Changing a nanobody against a bacterial phosphatase family protein

The target was a protein-tyrosine phosphatase family protein from Rhodobacterales: MQAWGPAIVLSMTTMSELEQFGAGQFGEDLLDAGIAWLHLPVPDFGVPRQLDWSKVRDSVFEHLSAGRRVLVHCKGGCGRSGMIVLRLMIAAGEDPDAALMRLRRARLCAVETLAQLEWARRG

The starting nanobody, numbered sequentially along its chain: QVQLQQSGGGLVQAGGSLRLSCAASGRTSGLINMGWFRQAPGKEREFVGGILFVNDRTTYADSVRGRFTISRDDAKATVYLQMNSLKPEDTAVYYCATLRLGVPGLELSSQNIWGQGTQVTVSS

The predicted pose of the binder on its target:
């Protein structure tokens, strides 16, 4: 049945970054277009703090199981986005080293700092 | 490079029970879920139920809720469908399917892999 599932957007861009780019309405614009938005602001080069990771993880995999695509978004599309994607790959049971190599073949700059790598490897 | 091998099935009287198995082999890392589907002759394939591997949450179609149960062997890549209180309208070829996580360009997606199918026939 699911020939094309709608996307859900997972964003790590901070509210101040969005405002700097004139995109302070980003979440509202997605909702008006019928696209779900999960906003997880993380400072550039940083890692999430006090995030309920299991809830985010479970939600992403629920959408994927329903045939939806999940777009992972931050300003650069490298460090913050990469660490989230890597952690999800590891949560799906991929070996962490193999997952990082596979991810970097798709996006060379994925995961920019050691702290981001360590956060993602927690799975 | 992932194969799903199904087993179980067969002929059973109405009110009876069967247990289907779906075993994944090959490169099984990156599998998200296991879903069960069925197709009766001349009908569209329909969803029966599924289990999400990250948290073992199960979901079921309304037509089987309360009669069918999905479970998983944690030590193996094997998922079971326990079918109780079977009715003639449950007669179908049953398929398991799994989704493999894909990551094209920081977009997360999934690719279907299907088992070979097994016949379940419920006589009145």

Nothing here rests on a binding measurement; the structures and outcomes were all computed.

We began with E107N/L108S in the binder's CDR3. E107 formed a salt bridge with target R69 and touched L71, while L108 lay against target L64, V70 and V72, its backbone hydrogen-bonded to V70. The pair was predicted to destabilize the complex severely. No reliable pose emerged, perhaps because serine could not cover that hydrophobic patch, though either change could have contributed.

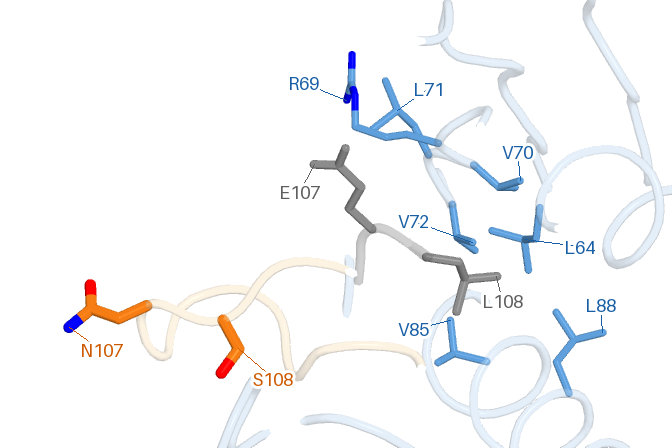
E107N/L108S laid onto the earlier pose near target R69, V70 and V72, with old side chains gray, new ones orange and target residues blue. The close-ups each come from a single predicted structure, whose polar contacts are dashed; the text goes by what most predictions agree on, which may be fewer bonds.

Next came G30S/I32V/L52F/L106P. Binder G30 and L106 made backbone hydrogen bonds to target A92 and V72, respectively, and I32 and L52 rested on target F61. This variant scored far below the starting design and could not be placed with confidence. Proline lacks a backbone NH, which may have disrupted the pairing with V72.

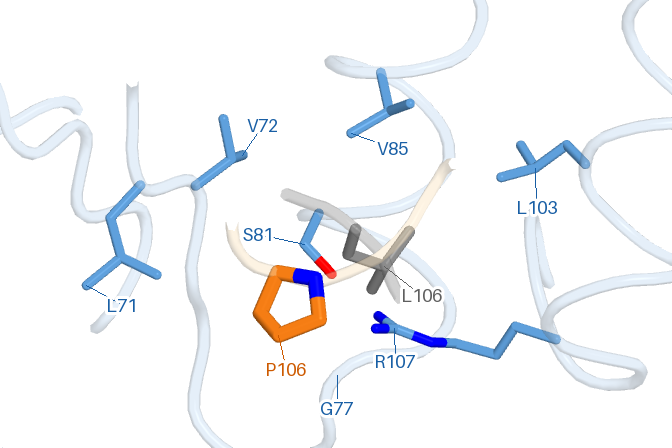
L106P near target V72, V85 and R107.

In S29Q/N33Q/L52W/S110V, S29 grazed the target around E94, N33 hydrogen-bonded to target S65, L52 touched target F61, and S110 bonded to the backbone of target L64. The set was predicted to be strongly deleterious. With no trustworthy pose, the bulk of tryptophan and the loss of a hydroxyl at 110 were only suspects.

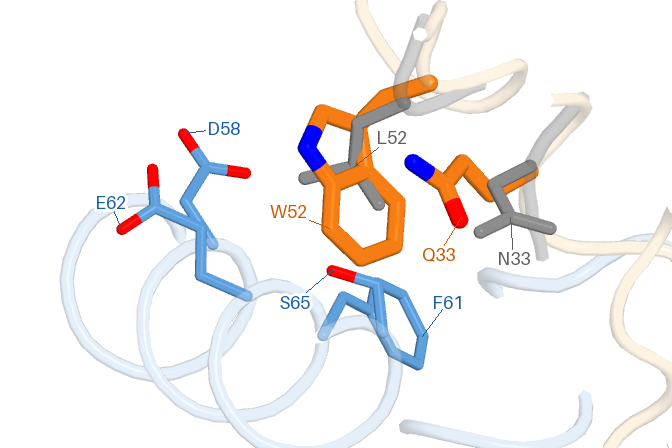
L52W and N33Q near target F61, E62 and S65.

S29E/E107L replaced that lightly engaged serine and the glutamate paired with target R69. It was expected to enhance affinity and became the working design. E29 met target E94, L107 lay against target P6, R69 and L71, and binder L108 gained target V85. Nonpolar packing may have outweighed the lost salt bridge, although neither change was tested alone.

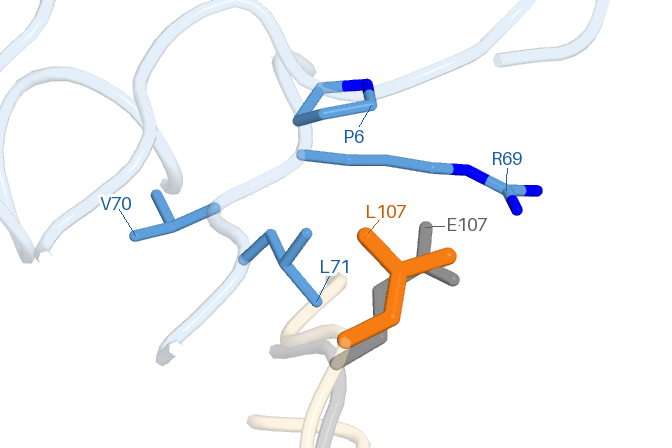
E107L near target P6, R69 and L71.

L108F enlarged the leucine seated among target L64, V70, V72 and V85. The predicted result was a large drop in affinity. Phenylalanine kept the backbone bond and touched target V85 and L88, but lost the other packing, and binder S110 lost its bond to L64. The site apparently required leucine's shape as well as its hydrophobicity.

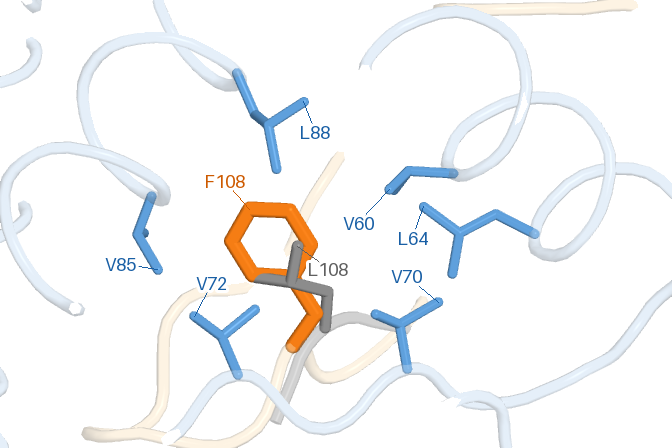
L108F among target L64, V72, V85 and L88.

L31A/L52D/L106F/L108Q altered L31, which brushed target A92, L52 on target F61, L106 against target G77, S81 and R107, and L108 in its hydrophobic site. Together they scored far below the working design, without a dependable pose. Putting polar groups on two nonpolar surfaces was a plausible cause, but the blame could not be divided.

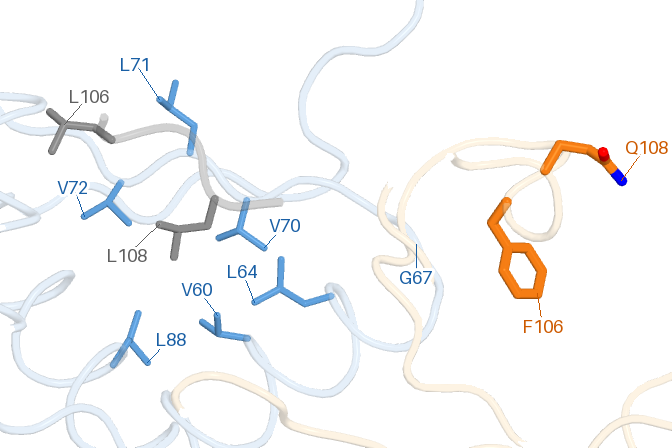
L106F and L108Q laid onto the earlier pose near target L64, V70 and V72.

The following step was L31S alone, at the CDR1 residue that only skimmed target A92. It was predicted to destabilize the complex greatly, leaving the pose uncertain. Target contacts did not explain this; the leucine may have supported the loop's own shape.

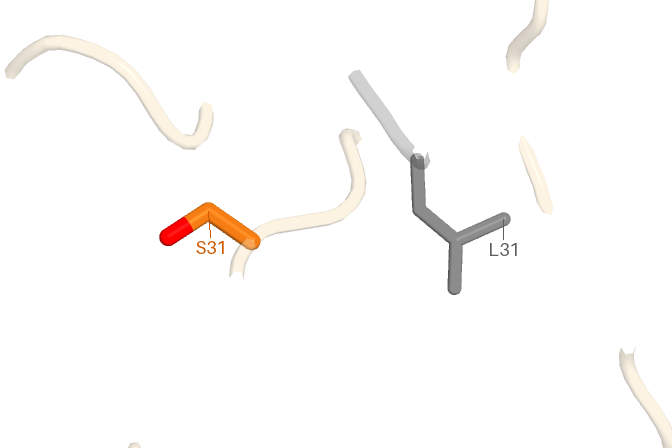
L31S laid onto the earlier pose, with no target residue close enough to draw.

N33S/L107D changed an asparagine resting on target S65 and the leucine on target P6, R69 and L71. Affinity was expected to fall. S33 hydrogen-bonded to S65 and D107 restored a salt bridge to R69, but the leucine's packing disappeared, as did binder N55's packing on target D58. Again, nonpolar contact seemed worth more at 107 than a charge pair.

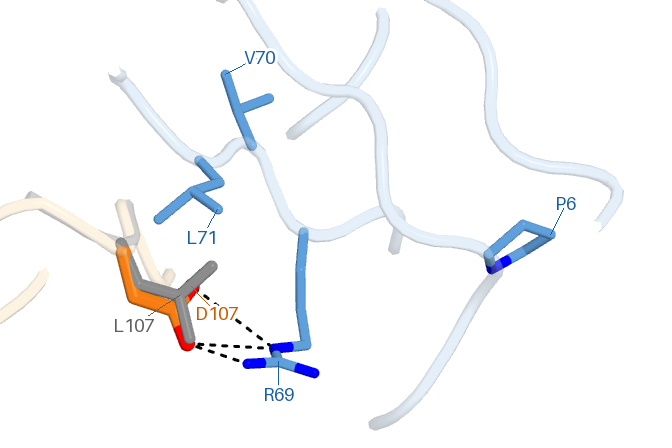
L107D near target P6, R69 and L71.

L31V/I32M involved L31, at the fringe by target A92, and I32, which sat on target F61 and L64. The prediction was strongly deleterious. The binder shifted, carrying M32 over to target G93 and E94 and breaking the bond from binder G30 to A92. These two residues probably helped hold CDR1 in register.

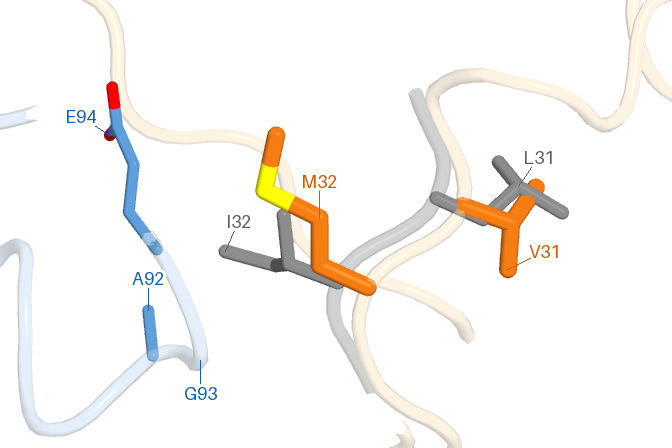
L31V and I32M near target A92, G93 and E94, with the old binder laid onto the new pose.

N33E put a charge on the residue touching target S65. It was predicted to be neutral and was not kept. Glutamate hydrogen-bonded to S65, a gain perhaps offset by the cost of shedding water.

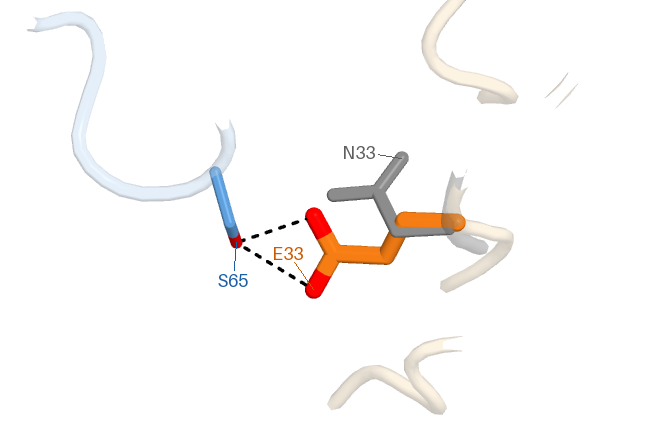
N33E beside target S65.

L99R replaced a CDR3 leucine that also leaned on target S65. This was predicted to stabilize the complex and joined the working design. Arginine kept the packing and added a hydrogen bond to the S65 backbone. That residue lies near a helix end, where free carbonyls likely suited a long, positively charged donor.

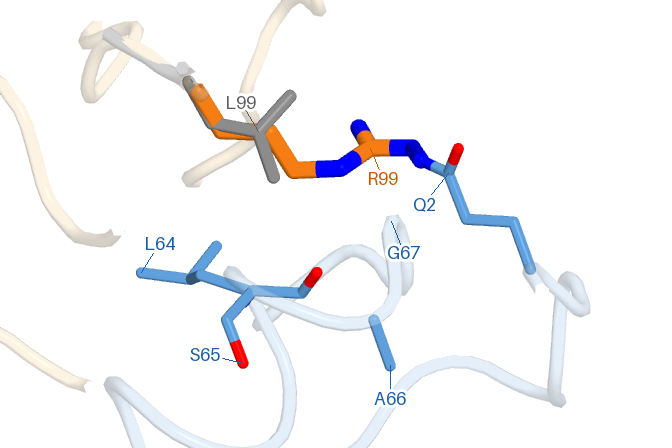
L99R near target L64, S65 and A66.

Then came E29I/L106F/S109H/N112E. E29 touched target E94, L106 met target G77, S81 and R107, S109 lay on target R69, and N112 had no lasting contact. The combination scored above the working design, and all four changes were carried forward. F106 kept the backbone bond to target V72 and nestled among its side chain and target C78, S81, G82, V85, L103, R107 and A110. I29 and H109 kept their partners, and E112 remained free. Fuller pocket filling was a likely reason, as was removing a negative charge beside E94, but neither was isolated.

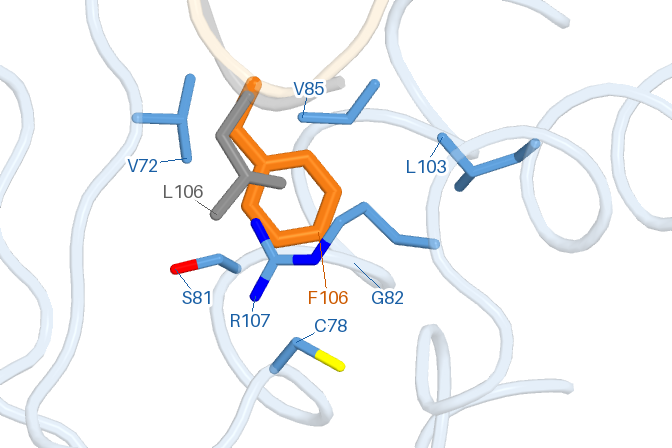
L106F among target V72, C78, V85 and L103.

I32L/V54L/L107Y/S110E changed two residues on target F61, the leucine on target L71, and the serine bonded to the target L64 backbone. A large loss of affinity was expected, and no convincing pose was found. Among several possible causes, glutamate could not donate a hydrogen bond as serine's hydroxyl could.

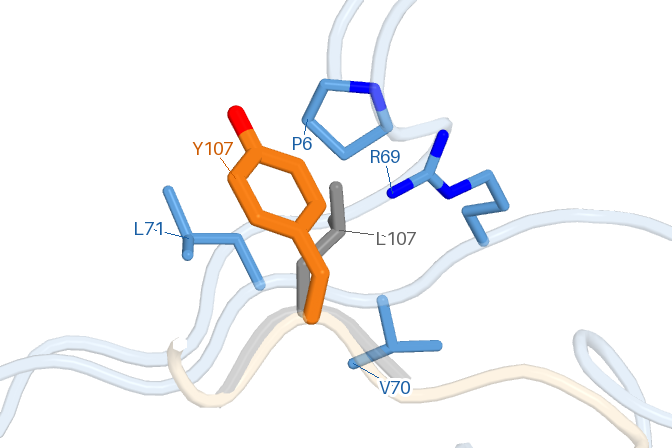
L107Y near target P6, R69 and L71.

F106L/L108K exchanged the pocket phenylalanine and the leucine touching target V72 and V85. The variant scored far below the working design, its placement unresolved. Leucine had served at 106 before, so burying lysine's charge was the likelier problem.

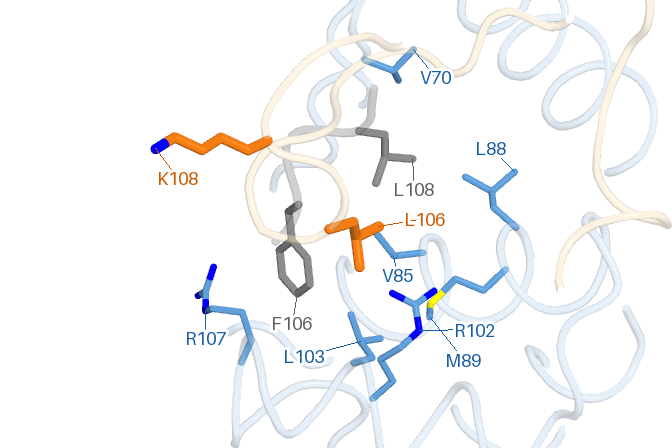
F106L and L108K laid onto the earlier pose near target V70, V85 and L88.

G30V/N33Q/L52K/F106L altered the binder's contacts with target A92, S65, F61 and the pocket, respectively. It was predicted to be highly deleterious. Q33 hydrogen-bonded to S65 and K52 formed a salt bridge with target E62, but position 30 lost its backbone bond, 52 left F61, and L106 touched less of the pocket. The new polar contacts apparently could not compensate.

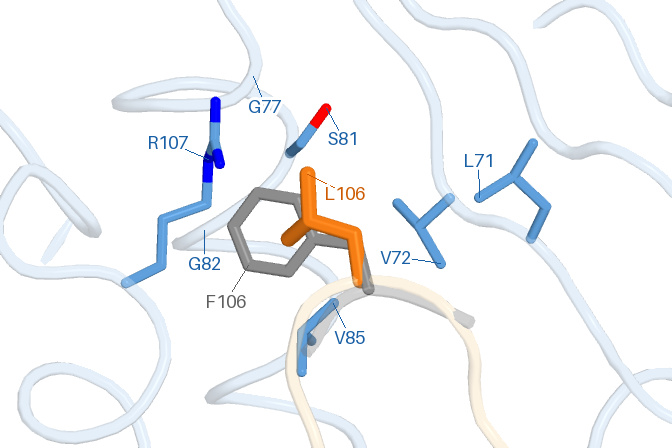
F106L near target V72, S81 and R107.

I32T/F106T put threonines in place of the isoleucine on target F61, L64 and S65 and the ring in the pocket. Predicted affinity declined. T32 retained only F61, and T106 only its backbone bond to target V72. Although binder P104 picked up contacts, the smaller, more polar side chains probably left too much surface uncovered.

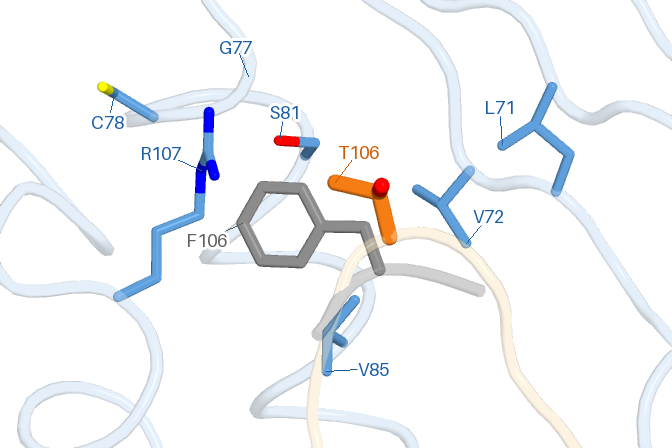
F106T near target V72, C78 and V85.

In G30L/L101T/L107F/S110E, G30 and S110 had bonded to the target backbone, L101 had touched target M89, and L107 target L71. These changes were predicted to destabilize the complex markedly, and no pose was credible. As in earlier replacements of G30 or S110, backbone bonds may have suffered, though other changes always came along.

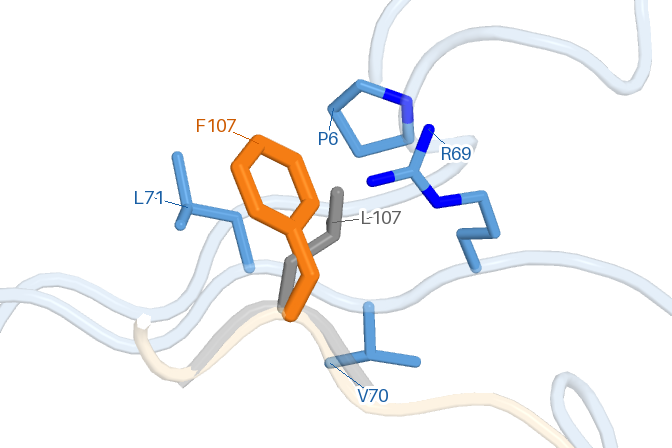
L107F near target P6, R69 and L71.

L52I/P104R/F106L/H109S changed L52 on target F61, P104 just brushing target A106, F106 in the pocket, and H109 on target R69. It scored about level with the working design and was not adopted. I52 moved to target E62 and S65, R104 found no steady partner, S109 stayed on R69, and L106 made fewer contacts, while binder L101 gained target A92. Either the changes offset each other or phenylalanine mattered less than its contacts suggested.

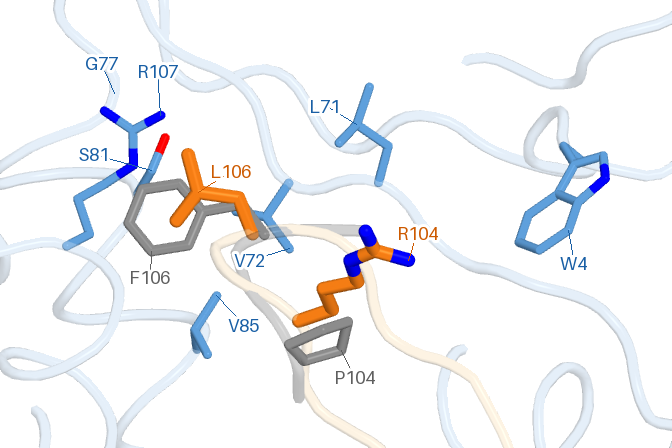
F106L and P104R with target V72, S81 and R107.

The best design overall carried S29I/L99R/L106F/E107L/S109H/N112E and scored far above the start, with a confidently modelled interface: QVQLQQSGGGLVQAGGSLRLSCAASGRTIGLINMGWFRQAPGKEREFVGGILFVNDRTTYADSVRGRFTISRDDAKATVYLQMNSLKPEDTAVYYCATRRLGVPGFLLHSQEIWGQGTQVTVSS

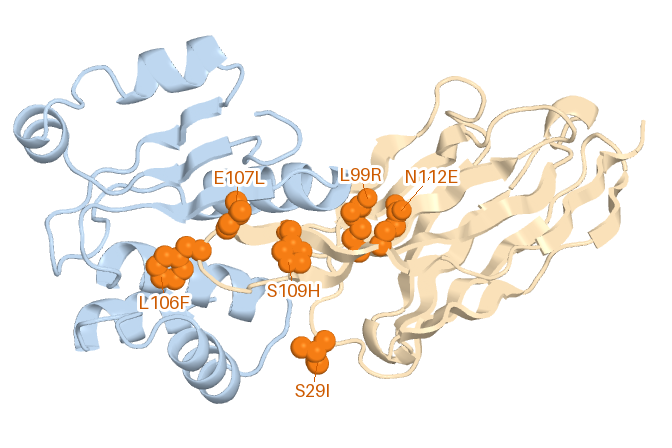
The whole final complex, with the target pale blue, the binder pale orange and side chains that differ from the start as orange spheres.

The predictions favored a CDR3 that paired with the target's strand, through backbone bonds from binder 106 and 108 to target V72 and V70. They favored a large hydrophobic residue at 106, with phenylalanine filling the pocket most fully and leucine remaining workable, and leucine at both 107 and 108. Arginine at binder 99 and serine at 110 supplied hydrogen bonds to the backbone of target S65 and L64.

Elsewhere, the favored binder kept G30 against target A92, L31 despite its scant contact, and nonpolar I32, L52 and V54 on target F61. Binder L101 and V103 covered target M89, while binder N55 and R57 paired with target D58 and E62. The predictions argued against polar, charged or aromatic residues at 108, against shrinking L31 and, less directly, against losing backbone hydrogen bonds or trading hydrophobic packing for a salt bridge.